The target is the uncharacterized protein YrhB from Escherichia coli.

Target sequence: MITYHDAFAKANHYLDDADLPVVITLHGRFSQGWYFCFEAREFLETGDEAARLAGNAPFIIDKDSGEIHSLGTAKPLEEYLQDYEIKKATFGLP

Starting antibody Fv, numbered sequentially along its heavy (H:) and light (L:) chains: VH: EVQLVQSGAEVKKPGESLKISCKGSGYIFPVYQIGWVRQMPGKGLEWMGIIHPLLSDIRYSPSFQGQVTISADKSITTAYLQWSSLKASDTAMYYCARAERGLFGALAHWGQGTLVTVSS VL: DIVMTQTPLSSPVTLGQPASISCRSSQSLVSELDETDLYWLQQRPGQPPRLLIYEASYRFSGVPDRFSGSGAGTDFTLKISRVEAEDVGVYYCMQNLQLPFTFGGGTKVEIK

All structures and binding outcomes here are predictions from a computer model, and none has been measured.

## Variant 1

The first variant is H:G102D/L:L33F/L:Y54S. H:G102 makes a backbone hydrogen bond to target H5, which the framework residue L:Y54 also touches. L:L33, in CDR-L1, rests against target R29, G33, W34 and K63.

The combination is predicted to be neutral, so the starting design remains the running best. H:D102 keeps the backbone bond and reaches target F8, while L:F33 adds target F30 and Q32 to the leucine's contacts. L:S54 lets go of target H5, but L:E55 now hydrogen-bonds to it. These gains and losses may offset one another.

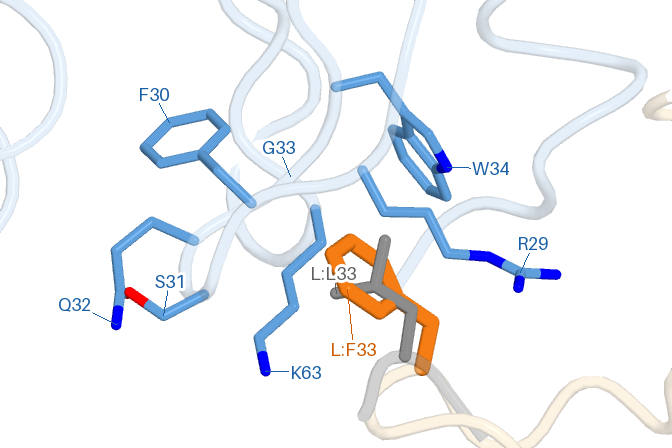
L:L33F, with the old side chain in gray, the new one in orange, and target residues including R29, F30, W34 and K63 in blue. The close-ups each come from a single predicted structure, whose polar contacts are dashed; the text goes by what most predictions agree on, which may be fewer bonds.

## Variant 2

Next comes H:L54T/L:S31H/L:E32Y. H:L54, in CDR-H2, lies against target T25 and L44. In CDR-L1, L:S31 touches target R29 and L:E32 touches target F30.

Predicted affinity falls sharply, and the variant is dropped. The model cannot place the antibody reliably, so no new contacts can be read. The two rings may crowd the target around R29, or threonine may cover the L44 patch poorly.

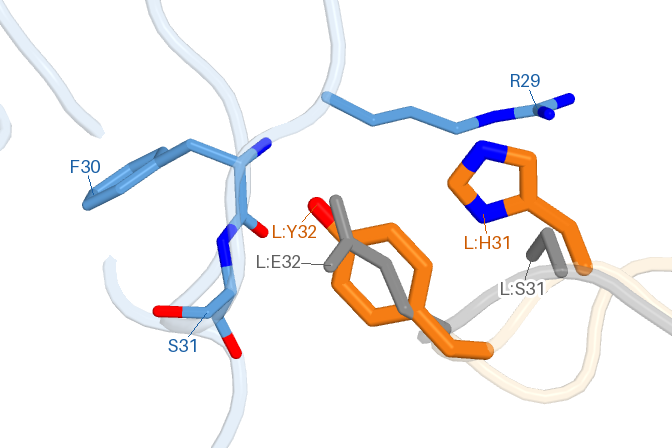
L:S31H and L:E32Y beside target R29, F30 and S31.

## Variant 3

H:V31I/H:H52Y/H:L55E changes CDR-H1 and CDR-H2. H:V31 contacts target V23, T25 and L44, H:H52 hydrogen-bonds to the backbone of target T25, and H:L55 leans on target L26.

This set is predicted to boost binding and becomes the running best. H:I31 retains target T25 and L44. H:Y52 lies against target L26 and hydrogen-bonds to its backbone, while H:E55 has no lasting contact. Tyrosine plausibly suits this strand by offering both a flat packing surface and a polar tip, though no single replacement can be credited.

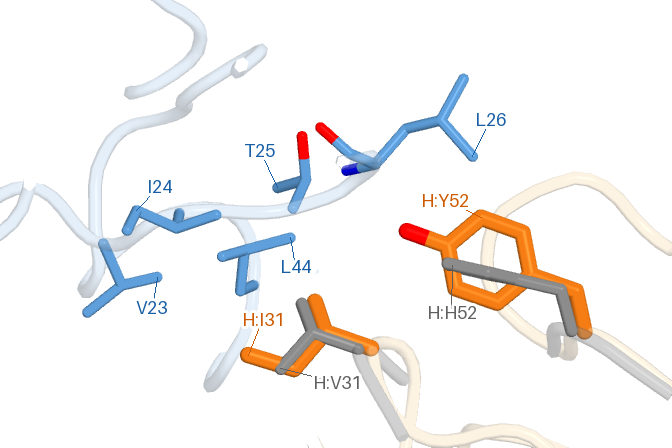
H:V31I and H:H52Y with target V23, T25, L26 and L44.

## Variant 4

H:P30V/H:L103I/L:D34G alters the fringe of the interface. H:P30 in CDR-H1 only grazes target L44, H:L103 in CDR-H3 brushes target Y4, and L:D34 has no regular partner.

Predicted affinity is essentially unchanged, and the running best stands. H:V30 settles against target L44, H:I28 gains target L44 and E45, and H:F104 gains target R29. H:I103 stays marginal and L:G34 unengaged. However, H:I31 loses target T25, H:Y52 its bond to target L26, and H:R101 its packing against target H27, which may cancel the gains.

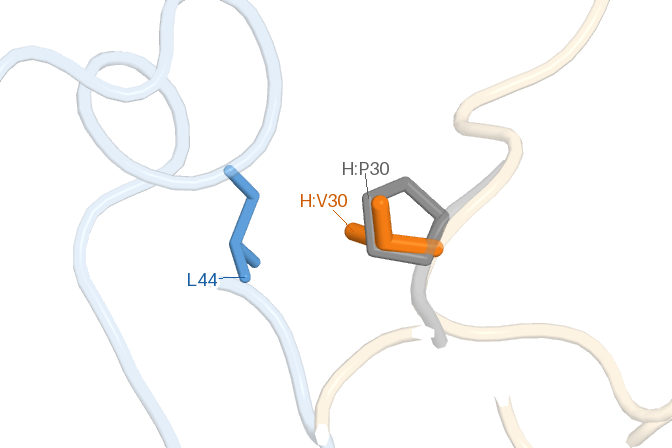
H:P30V next to target L44.

## Variant 5

H:P30V/H:G102S/H:L103I repeats two of those replacements and adds one in CDR-H3. In the running best, H:G102 skims target Y4 and F8, while H:P30 and H:L103 lightly touch target L44 and Y4, respectively.

The variant is predicted to stabilize the complex slightly, and all three replacements carry forward. H:S102 now meets target F8, and the gains at H:V30, H:I28 and H:F104 recur without the earlier losses. The small advantage could come from the serine, from keeping L:D34, or from both.

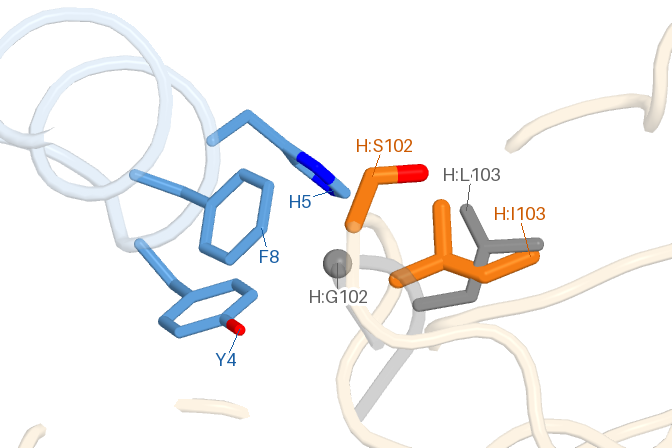
H:G102S and H:L103I near target Y4, H5 and F8.

## Variant 6

This variant is H:I28E/H:R101L/H:I103W. H:I28 sits against target R41, L44 and E45, and H:I103 grazes target Y4. H:R101, in CDR-H3, contacts target F8, I24 and H27, hydrogen-bonds to the I24 backbone, and bonds to target Y4 through its own backbone.

The set is predicted to be strongly deleterious and is discarded. With no dependable model of the complex, the cause is uncertain. Glutamate may be repelled by target E45 and pack poorly against L44, or tryptophan may not fit.

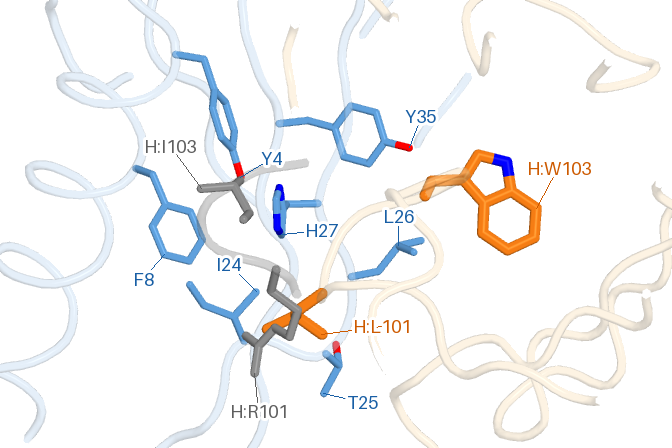
H:R101L and H:I103W with target residues including Y4, F8, I24 and H27.

## Variant 7

In H:Y52N/H:E55L/H:R101P, the outgoing tyrosine touches target L26 and the glutamate has no stable partner. The arginine spans target Y4, F8, I24 and H27.

The predicted effect is neutral, leaving the running best in place. H:N52 and H:L55 only brush target L26. H:P101 loses target I24 and H27 but keeps F8 and the backbone bond to Y4. Other residues may compensate: H:F104 reaches target H27, while L:S31 and L:E35 gain hydrogen bonds to target R29 and W34, respectively.

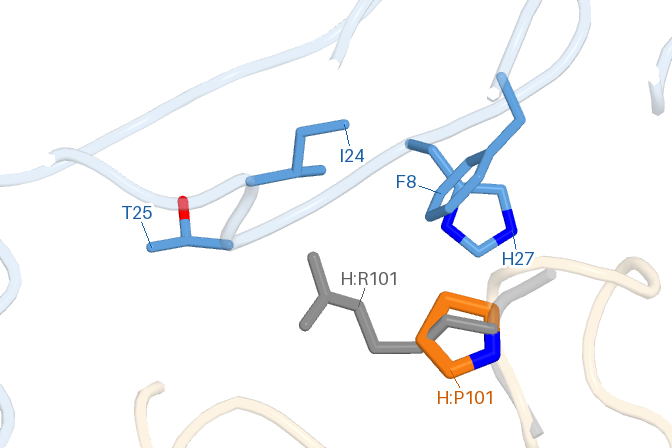
H:R101P facing target F8, I24, T25 and H27.

## Variant 8

H:R101Q changes only the arginine, with its contacts to target Y4, F8, I24 and H27.

Predicted affinity holds level, and arginine stays. Glutamine preserves the backbone bond to target Y4 and the packing against F8 and H27, but loses I24. L:E35 again gains a hydrogen bond to target W34. This single replacement suggests that neither the positive charge nor the bond to target I24 is essential.

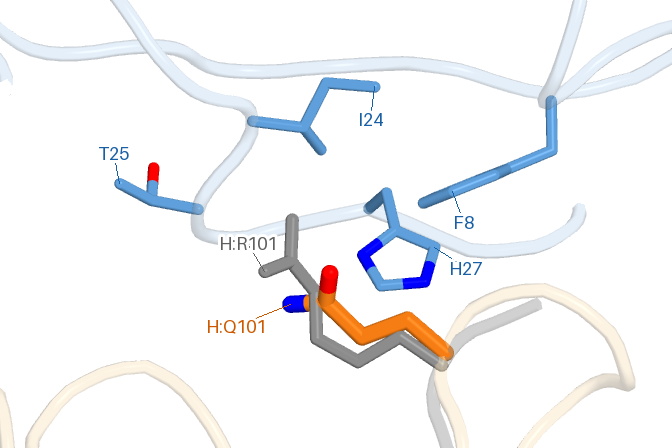
H:R101Q alongside target F8, I24, T25 and H27.

## Variant 9

H:V30F/L:E35W/L:E55Q involves both chains. H:V30 touches target L44, and L:E55 in CDR-L2 has no consistent contact. L:E35, in CDR-L1, forms a salt bridge with target R29, hydrogen-bonds to the backbone of target Y4 and lies against target W34.

These replacements are predicted to destabilize the complex severely and are not kept. No trustworthy binding geometry emerges. Losing L:E35 is a likely cause, since tryptophan is bulky and cannot form the salt bridge, but H:F30 could also contribute.

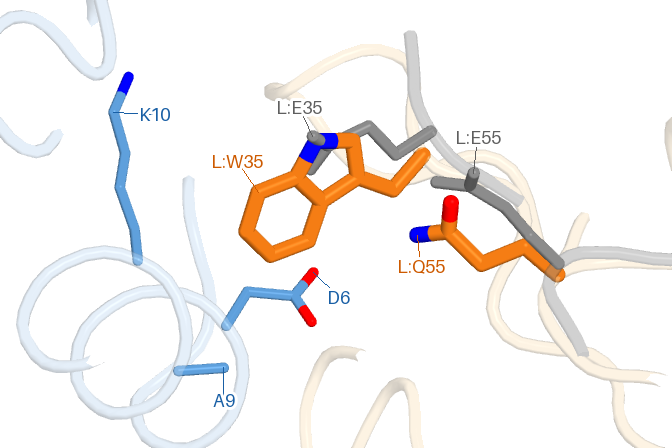
L:E35W and L:E55Q with target D6, A9 and K10, the old binder overlaid on the variant's pose.

## Variant 10

L:L97F is a single replacement in CDR-L3, where the leucine makes only glancing contact with target R29.

Predicted affinity rises, making this the running best. L:F97 itself has no persistent contact with the target, and the only gain is between L:E32 and target S31. The contacts do not readily explain the benefit, though the ring might help position the neighbouring CDR-L1.

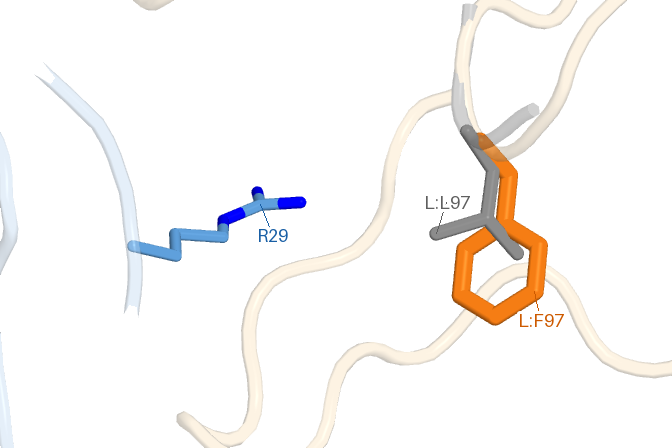
L:L97F shown with target R29.

## Variant 11

The next set is H:I28N/H:V30W/L:L33S. H:I28 covers target V23, R41, L44 and E45, with H:V30 also on L44. L:L33 nestles among target R29, G33, W34 and K63.

It is predicted to diminish binding greatly, so the running best is retained. L:S33 keeps only target W34, and H:N28 only target L44, adding a bond to its backbone. H:W30 moves to target F43 and G47, H:L54 loses target L44, and contacts along target L26 and H27 rearrange. Losing nonpolar packing in two separate patches probably outweighs the new contacts.

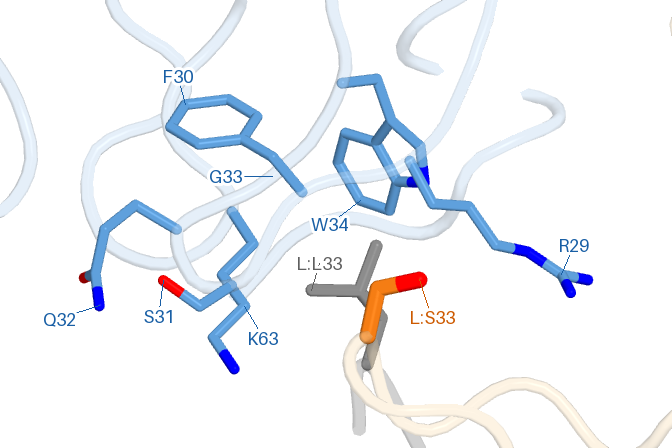
L:L33S with target residues including R29, G33, W34 and K63.

## Variant 12

In H:Y52S/H:S102H/L:E32Q, the outgoing tyrosine hydrogen-bonds to the backbone of target T25 and L26. H:S102 touches target F8, and L:E32 touches target S31.

The variant is predicted to be neutral and is not adopted. H:H102 and L:Q32 keep their predecessors' partners. H:S52 disengages and H:I31 loses target T25, while L:E35 gains a bond to target W34. The tyrosine's bonds appear dispensable, at least in this combination.

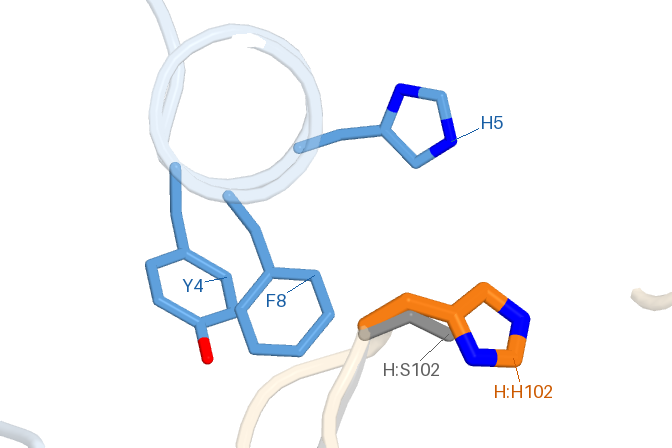
H:S102H near target Y4, H5 and F8.

## Variant 13

H:I31Y/H:Y52I/L:L33Y spans three loops. H:I31 contacts target T25 and L44, H:Y52 bonds to the target backbone at T25 and L26, and L:L33 contacts target R29, G33, W34 and K63.

Predicted affinity falls steeply, and the variant is set aside. Its placement is too uncertain to interpret. Earlier variants tolerate a ring at L:33 and smaller residues at H:52, so crowding by H:Y31 is a reasonable suspect, though the other replacements may matter too.

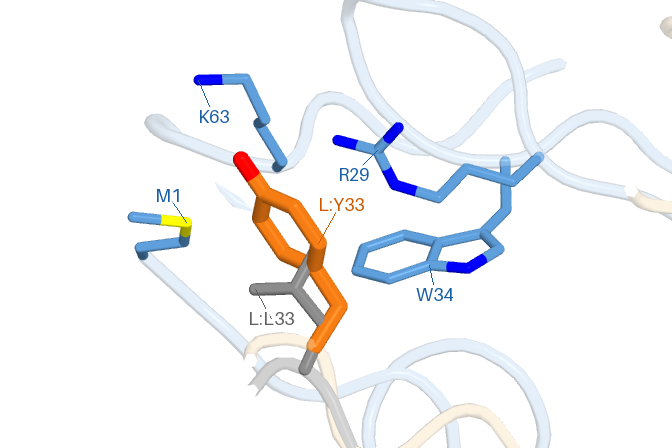
L:L33Y with target M1, R29, W34 and K63, the old binder overlaid on the variant's pose.

## Variant 14

H:I31V/H:D57S/H:R101L is confined to the heavy chain. H:I31 touches target T25 and L44, H:D57 in CDR-H2 has no steady partner, and H:R101 contacts target Y4, F8, I24 and H27.

Predicted binding is about the same, and the running best is unchanged. H:V31 keeps both contacts, and H:S57 stays unengaged. H:L101 retains target F8 and the backbone bond to Y4, while H:F104 picks up target H27 and G28, perhaps offsetting losses elsewhere. The tolerance of leucine here suggests that H:I28E or H:I103W drives the loss in variant 6.

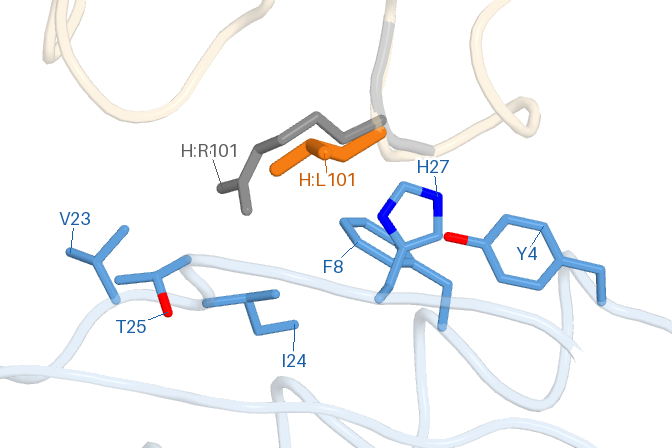
H:R101L with target residues including Y4, F8, I24 and H27.

## The overall best and what the predictions favor

The overall best is variant 10, carrying H:P30V/H:V31I/H:H52Y/H:L55E/H:G102S/H:L103I/L:L97F. It is predicted to bind far better than the starting design, with moderate confidence in the modelled interface.

Final sequences: VH: EVQLVQSGAEVKKPGESLKISCKGSGYIFVIYQIGWVRQMPGKGLEWMGIIYPLESDIRYSPSFQGQVTISADKSITTAYLQWSSLKASDTAMYYCARAERSIFGALAHWGQGTLVTVSS VL: DIVMTQTPLSSPVTLGQPASISCRSSQSLVSELDETDLYWLQQRPGQPPRLLIYEASYRFSGVPDRFSGSGAGTDFTLKISRVEAEDVGVYYCMQNFQLPFTFGGGTKVEIK

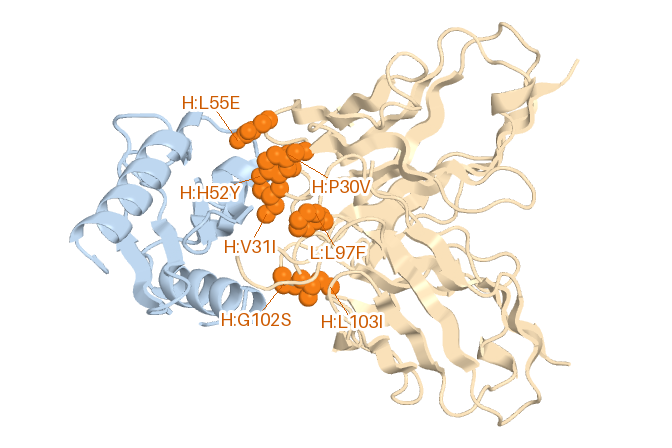
The final complex, with the target in pale blue, the binder in pale orange and side chains that differ from the start as orange spheres.

Around target V23, T25 and L44, the predictions favor medium-sized aliphatic side chains at H:28, H:30, H:31 and H:54. Around target R29 and W34, they favor keeping the acidic L:E35 and L:D37, both salt-bridged to R29, with leucine or phenylalanine at L:33. Phenylalanine at L:97 is the only replacement predicted to help on its own.

In CDR-H3, H:F104 lies against target Y4 and R29 and is never varied. H:101 accepts several side chains, all preserving the backbone bond to target Y4 and contact with F8. H:52 and H:102 also allow some variety.

The predictions disfavor polar residues at H:28, large aromatics at H:30 or H:31, threonine at H:54, serine at L:33, and rings at L:31, L:32 or L:35. Each warning comes from a variant with several replacements, so it marks a risk rather than an isolated cause.